Designing an antibody Fv against a RiboL-PSP-HEPN protein

The target is a RiboL-PSP-HEPN domain-containing protein from Acidihalobacter aeolianus.

Target sequence: MAVQGADQLKTFLSGWAALEILIAKAFKRYEQEFLSPFTQIGQESMRERFLARIKDVMKDKYRLSDKFVAVSAVLFRDASREDFQRDYQTFRDLKERRDSISHGDPFEENSLPIQQVDALLRKYCLAYIATQST

Starting Fv, with its heavy chain (HC) and light chain (LC) each numbered sequentially: VH: QVQLQESGAEVMKPGASVKISCKATGYSSYFSRDEWMKQRPGGGLEYIGEIYLGTGTRYYNEKFKGKATFTADTSSNTAYMQLSSLTSEDSAVYYCARTQFFTTYWGQGTTLTVSS VL: DIELTQSPATLSVTPGDSVSLSCRASQSIGSDVHWYQQKSHEPPRLLIKYTFELASGIPSRFSGSGSGTDFTLSINSVETEDFGMYFCGQTFKSPETFGGGTKLEIK

In silico complex, binder last:
């Protein structure tokens, strides 16, 4: 066992929190690219519609799942649809487990998906770092 | 204004399959998401699931796993829901709701009638 | 699954009345409640998102309130165009679920 008793819950929640922070950070960086000058978007009518959607987006609340999908698409442009589906399913399973814990639902600490949250966090962190060096 | 166009009404026999389409104007992004809802006569809405058009990632309400299958064609900005092994319980109006750039639009509904 | 219970099932009013429609969740769902209007033979129309945020193009006579498990849609001075069905929905926990609806009808 890589994690003992009460430390397993802390390890899971810390891994999820780190993943959530990473997704938020990567999503915010992506938003900033939308706010760059739009002279490269094409025709003026297209640019005007795009700018209106950017303003609308800035006023809407984002689902965490939507942020994850957007970040995945940017970080893993060449991934297969099957790879996207696997990561998305893992993310949703992890979130569901965290939400159940937050609601006070019973759980077994030995069944916490610590390896899954760690693997997803590492994969996305390495990809995020790689986009920074270019 | 984005417009959603669902495929037309269908009358089907028990045991058949049907594929309902939902096409939006404009272009897809990695935020483009299509949700499907079921509404039986005189009843409330029931969430079936969703698909992101750009990545093809899907989520199914457990009640509809094996019943509903989602696919998408990003180039035509169209999402599809296939319903298999139809029974009279599948008779309903099916709505798609498309979120593009974080704004959600609803389709007009597709009426499905399953009768022997 | 999170159950949403709407009350009353039917609410009969005269145009000009102010009304409140209730939505109660089987567990706390924060503020992740959305309200929809549906007229006969039409798709649902979003009125309020996240408890109190008026959707684009929705008249200010509509408002939302509540938190946790108890949520309210209020219509100040009902107009003849407001009659129809009203649903609440939640996106706090998968699967998304909807209430059974409240019918707002002319007295």
């Amino acid at each position: 066992m890589a994690v003992q008793g009460a430390d397993q819950l802390k390890t899971f929640l810390s891994g999820w929190a780190a993943l959530e922070i990473l997704i938020a950070k990567a999503f915010k960086r992506y938003e900033q690219e939308f706010l760059s000058p739009f002279t490269q978007i094409g025709q003026e009518s297209m640019r005007e519609r795009f700018l209106a959607r950017i303003k609308d987006v800035m006023k809407d609340k984002y689902r965490l799942s939507d942020k994850f999908v957007a970040v995945s698409a940017v970080l893993f442009r060449d991934a297969s649809r099957e790879d996207f589906q696997r990561d998305y399913q893992t993310f949703r399973d992890l979130k569901e487990r965290r939400d159940s814990i937050s609601h006070g639902d019973p759980f077994e600490e030995n069944s916490l998906p610590i390896q899954q949250v760690d693997a997803l966090l590492r994969k996305y962190c390495l990809a995020y770092i790689a986009t920074q060096s270019t | 204004q984005v417009q959603l166009q669902e495929s037309g009404a269908e009358v089907m026999k028990p045991g058949a399959s049907v594929k309902i389409s939902c096409k939006a104007t404009g272009y897809s992004s990695y935020f483009s998401r299509d949700e499907w809802m079921k509404q039986r006569p005189g009843g409330g809405l029931e969430y079936i699931g969703e698909i992101y058009l750009g990545t093809g990632t899907r989520y199914y309400n457990e009640k509809f796993k094996g019943k509903a299958t989602f696919t998408a064609d990003t180039s035509s900005n169209t999402a599809y829901m296939q319903l298999s092994s139809l029974t009279s319980e599948d008779s309903a109006v099916y709505y798609c709701a498309r979120t593009q750039f974080f704004t959600t639009y609803w389709g007009q509904g597709t009426t499905l009638t399953v009768s022997s | 699954d999170i159950e949403l219970t709407q009350s009353p099932a039917t609410l009969s009013v005269t145009p000009g009345d102010s009304v409140s429609l209730s939505c109660r969740a089987s567990q706390s769902i924060g503020s992740d409640v959305h309200w929809y209007q549906q007229k006969s033979h039409e798709p649902p129309r979003l009125l309020i998102k996240y408890t109190f945020e008026l959707a684009s193009g929705i008249p200010s006579r509509f408002s939302g309130s509540g938190s946790g498990t108890d949520f309210t849609l209020s219509i100040n001075s009902v107009e003849t165009e407001d009659f129809g069905m009203y649903f609440c929905g939640q996106t706090f926990k998968s699967p998304e679920t909807f209430g059974g609806g409240t019918k707002l009808e002319i007295k």

All structures and binding effects described here come from computation, and none is a laboratory measurement.

1. What does HC R33P do in CDR-H1? Prediction: The variant is far inferior to the starting design by the score, so the start remains the template for further changes. HC R33 forms a salt bridge with target D66 and rests against target R63 despite their like charges. Proline cannot make that bridge and may also distort the loop, though the variant yields no reliable bound structure to check.

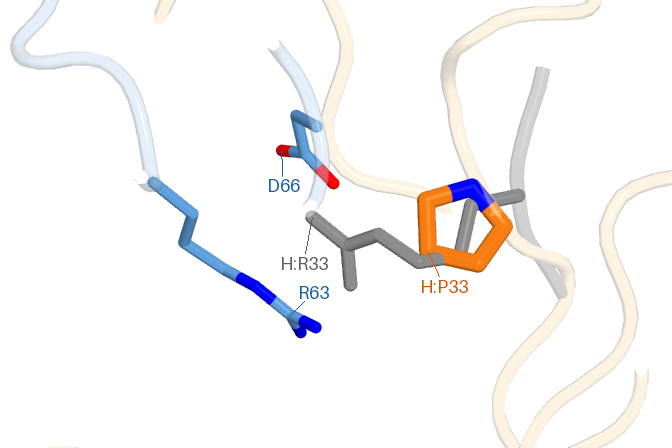
HC R33P beside target R63 and D66, with the old side chain gray, the new one orange and target residues blue. Dashes in these pictures mark polar contacts in a single prediction; the text counts only contacts that most of the models share.

2. How does HC Y30K + HC Y52N fare? Prediction: The pair is expected to diminish binding sharply and is dropped. In the template, HC Y30 lies against target F34, A70, A73 and V74, while HC Y52 in CDR-H2 hydrogen-bonds to target D66 and contacts target V69 and Y88. The variant cannot be placed with confidence. Removing rings from these largely nonpolar surfaces is a plausible cause, but the trial does not separate the substitutions.

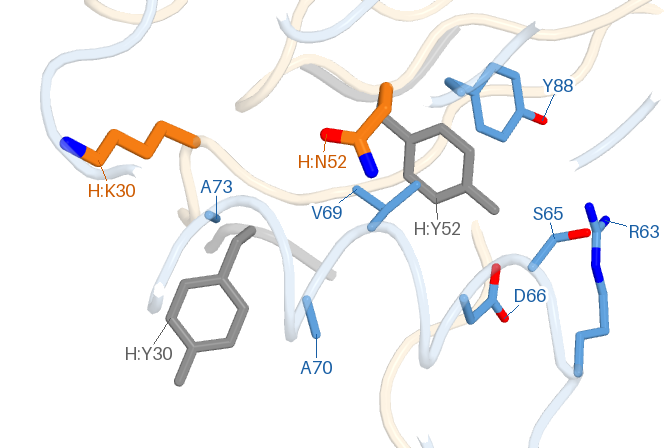
HC Y30K + HC Y52N near target D66, V69, A70, A73 and Y88.

3. What happens with HC F102L in CDR-H3? Prediction: This design is superior by the score and becomes the template. The phenylalanine touches target V57 and Y62, whereas the leucine touches target M58 and Y62. A smaller, branched hydrophobic side chain may settle more easily here, although the exchange of neighbours does not itself explain the gain.

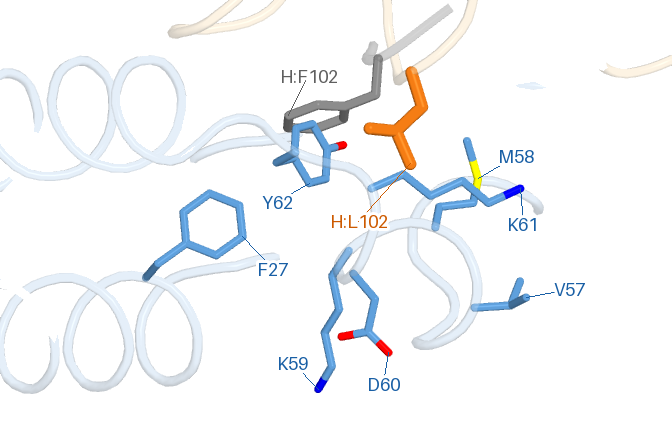
HC F102L among target V57, M58, K61 and Y62.

4. What is the effect of HC Y30F + HC T55E? Prediction: Modelled binding is greatly diminished, and the template stays. HC Y30 covers a hydrophobic patch that now includes target F38, and HC T55 leans on target F84 while making a backbone hydrogen bond with target R81. No dependable complex emerges for the variant. The cost could come from the missing hydroxyl, from a new charge beside target F84, or from both.

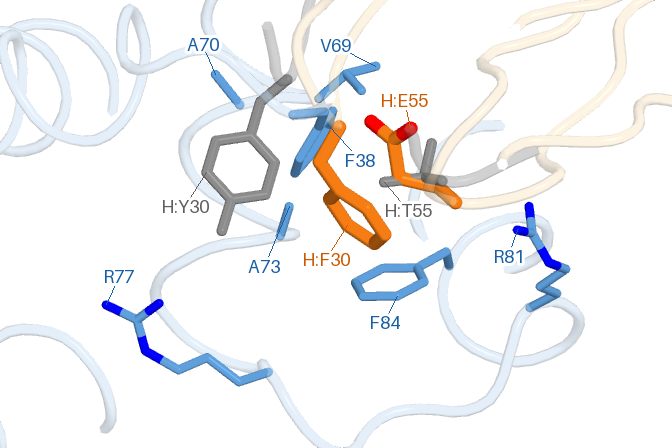
HC Y30F + HC T55E with target F38, A70, A73, R81 and F84.

5. How does HC Y52F, which removes only a hydroxyl, compare? Prediction: By the score it is inferior, so the tyrosine stays. Phenylalanine still meets target V69 and Y88, but it cannot make the template's hydrogen bonds to target S65 and D66. Nearby, HC E50 loses its salt bridge to target R63, while LC E96 gains one to target R92. The hydroxyl appears to help anchor this polar region.

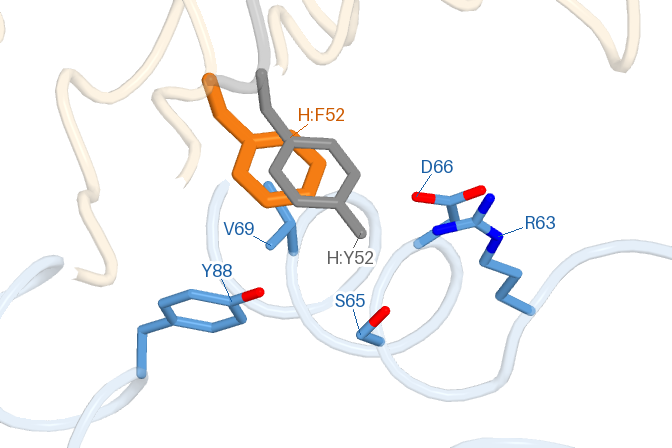
HC Y52F beside target S65, D66, V69 and Y88.

6. And what of HC Y52N on its own? Prediction: It is computed to diminish binding severely and is set aside. Asparagine can form hydrogen bonds, but it is probably too short to reach target S65 and D66 while covering target V69 and Y88 as tyrosine does. The variant's placement is uncertain. Set beside the milder loss with phenylalanine, this suggests that the ring matters as well as the hydroxyl, and that this substitution could suffice to explain trial 2.

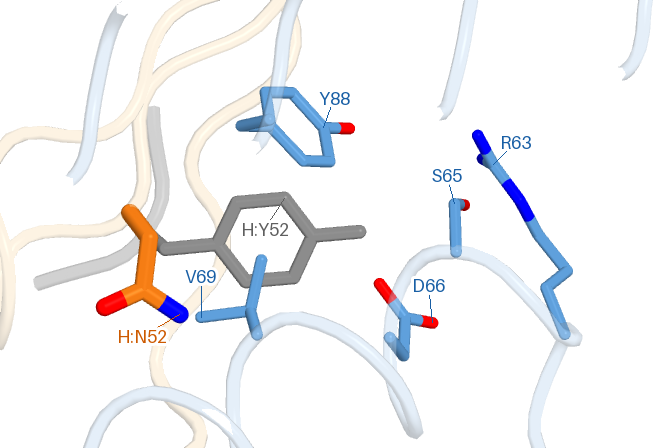
HC Y52N with target R63, S65, D66, V69 and Y88.

7. What comes of HC F31W + LC E96T? Prediction: The combination is far inferior by the score and is not kept. In the template, HC F31 sits among target F27, L35, Y62 and A70, and LC E96 in CDR-L3 forms a salt bridge with target R63. Tryptophan may crowd the hydrophobic site, and threonine gives up the negative charge. Without a trustworthy structure or separate trials, neither can be singled out.

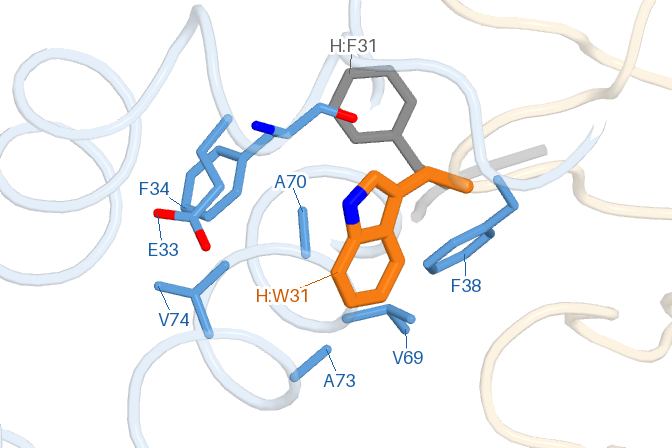
HC F31W near target E33, F34, F38, A70 and V74.

8. Where does HC G26K + HC T57V lead? Prediction: The pair is expected to boost binding greatly, and both substitutions enter the template. HC G26 in CDR-H1 shares a backbone hydrogen bond with target I41, whereas the lysine has no lasting partner. In CDR-H2, valine keeps the threonine's contacts with target F84 and Y88 and adds target Q85. A methyl in place of a hydroxyl plausibly suits those aromatic neighbours. However, the Fv also shifts, bringing HC F31 onto target V74, HC T55 onto target A73 and HC Q100 onto target F38, while HC Y30 leaves target A73 and V74. The credit therefore stays with the pair.

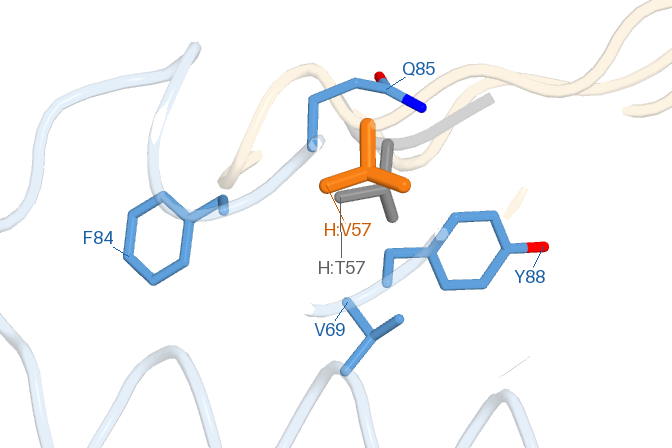
HC T57V beside target V69, F84, Q85 and Y88.

9. What if HC E50G + HC Y59E relocates a negative charge within CDR-H2? Prediction: The result is inferior by the score, leaving the template unchanged. HC E50 forms salt bridges with target R63 and R92 and a hydrogen bond with target Y88, all of which glycine gives up. HC E59, replacing a tyrosine that rests on target R92, takes over the links to target R92 and Y88 in a shifted complex. It does not pair with target R63, which may explain the shortfall.

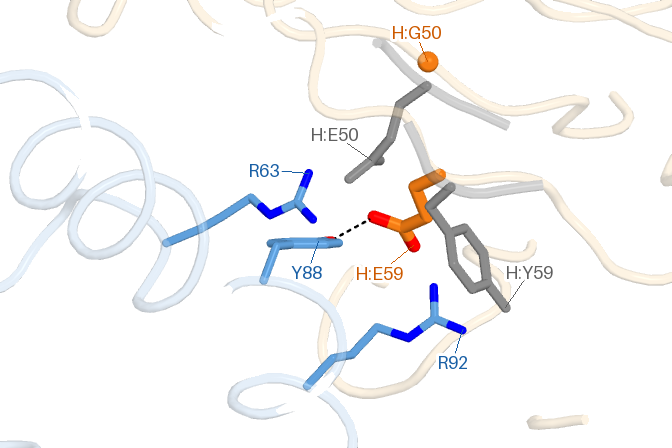
HC E50G + HC Y59E with target R63, Y88 and R92.

10. How does the design respond to HC E50Y + HC T103M? Prediction: Computed binding diminishes steeply, and the pair is discarded. HC Y50 touches and hydrogen-bonds to target Y88 but cannot replace the glutamate's salt bridges to target R63 and R92. HC position 103 in CDR-H3 makes no consistent target contact before or after, and HC Y52 slips off target Y88. As in trial 9, losing the acid between the arginines is a likely factor, though neither trial isolates it.

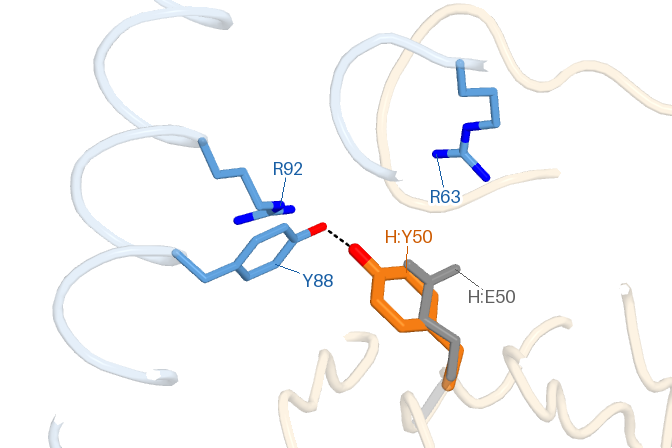
HC E50Y beside target R63, Y88 and R92.

11. What does HC G56R + HC R58K change? Prediction: The score rates it inferior, and the template is retained. HC G56 only grazes target R81 and Q85, whereas arginine presses against target R81 and brings positive charges together. HC K58 preserves the backbone hydrogen bond to target Q85, and HC Q100 loses contact with target F38. Repulsion is a reasonable suspect, as is the loss of glycine's flexibility.

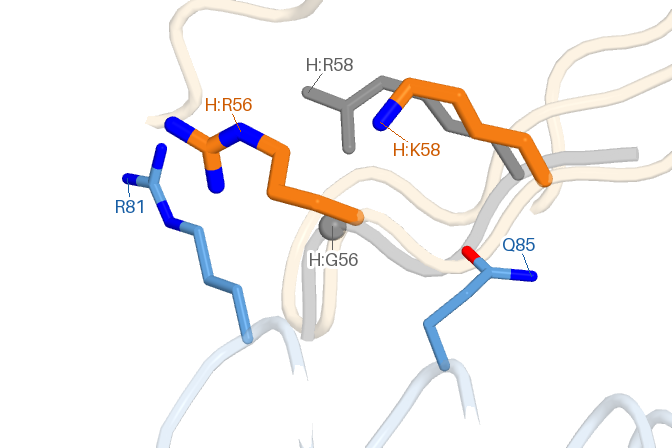
HC G56R + HC R58K next to target R81 and Q85.

12. What follows from HC Y52M + HC R58N? Prediction: These substitutions are modelled to diminish binding drastically, so neither is adopted. Methionine lacks both the hydroxyl that engages target S65 and D66 and the ring that lies on target V69 and Y88. The complex is too uncertain to show whether HC N58 retains the backbone bond to target Q85. The earlier trials make the lost tyrosine the likelier cause.

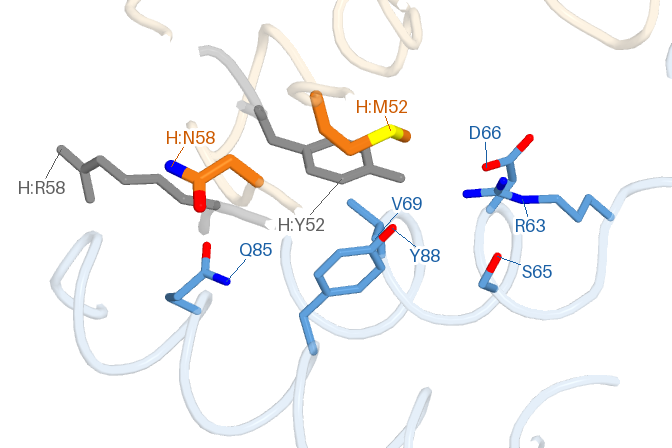
HC Y52M + HC R58N with target S65, D66, V69, Q85 and Y88.

13. How does HC F31Y + HC R58T turn out? Prediction: Superior by the score, it becomes the template. HC Y31 keeps the phenylalanine's contacts with target F34, A70 and V74, and now also touches and hydrogen-bonds to target E33. HC T58 retains the backbone hydrogen bond to target Q85 and adds a side-chain one. Each substitution adds a polar interaction while preserving existing contacts, so either or both may contribute.

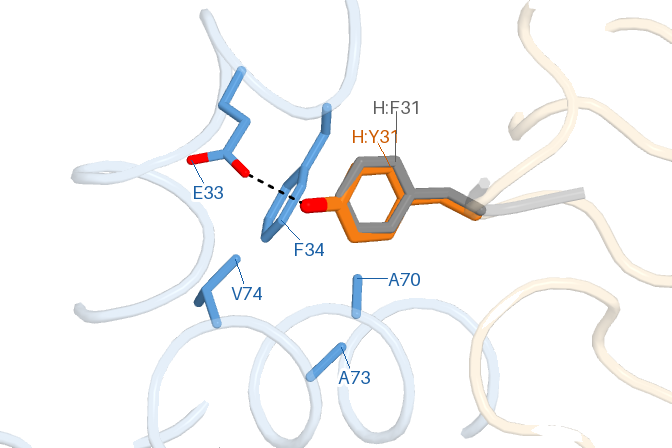
HC F31Y among target E33, F34, A70 and V74.

14. What is the result of HC R33K + HC Y59W? Prediction: The pair is expected to diminish binding and is not carried forward. Lysine keeps the salt bridge to target D66 but no longer lies against target R63, while tryptophan rests on target R92 as tyrosine does. HC E50 loses its bridge to target R63, and HC Y52 parts from target S65 and Y88. Arginine's flat charged group may help organize this cluster, or the larger tryptophan may disturb it.

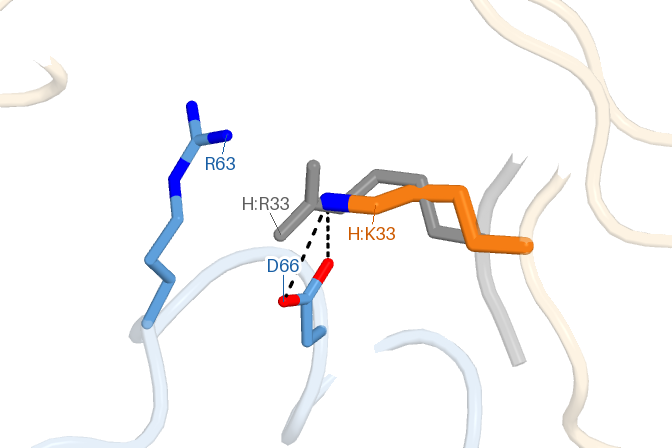
HC R33K beside target R63 and D66.

The best design overall comes from trial 13 and carries HC G26K + HC F31Y + HC T57V + HC R58T + HC F102L. It is far superior to the start by the score, and its interface is predicted with confidence.

Final sequence: VH: QVQLQESGAEVMKPGASVKISCKATKYSSYYSRDEWMKQRPGGGLEYIGEIYLGTGVTYYNEKFKGKATFTADTSSNTAYMQLSSLTSEDSAVYYCARTQFLTTYWGQGTTLTVSS VL: DIELTQSPATLSVTPGDSVSLSCRASQSIGSDVHWYQQKSHEPPRLLIKYTFELASGIPSRFSGSGSGTDFTLSINSVETEDFGMYFCGQTFKSPETFGGGTKLEIK

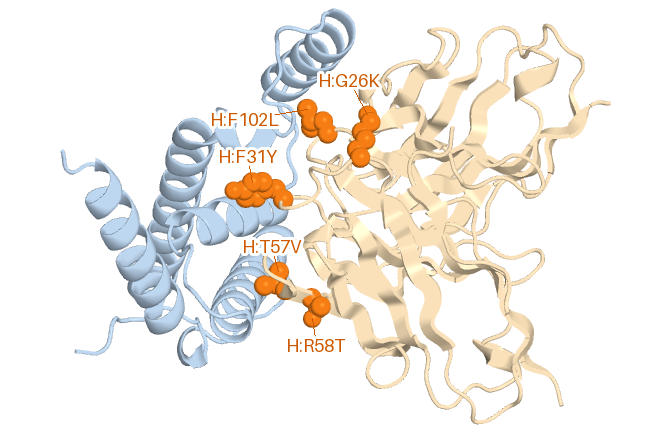
The final complex, with the target pale blue, the binder pale orange and side chains that differ from the start as orange spheres.

Against this target, the predictions favor a charged network flanked by hydrophobic contacts. The clearest preference is tyrosine at HC 52, with its hydroxyl at target S65 and D66 and its ring on target V69 and Y88. Around it, the favored design places HC E35, HC E50 and LC E96 against target R63, HC E50 also against target R92, and HC R33 against target D66.

On the flanks, the predictions prefer leucine to phenylalanine at HC 102, beside target Y62. The untested HC F101 fills a hydrophobic site formed by target F27, F34, L35, Y62 and A70. Paired substitutions lend less direct support to valine at HC 57 near target F84 and Y88, tyrosine at HC 31 reaching target E33, and threonine at HC 58 bonding to target Q85.

The predictions argue against replacing HC Y52 or putting proline at HC 33. More tentatively, they disfavor removing the acids that face target R63, adding an acid beside target F84, or pushing a positive charge against target R81.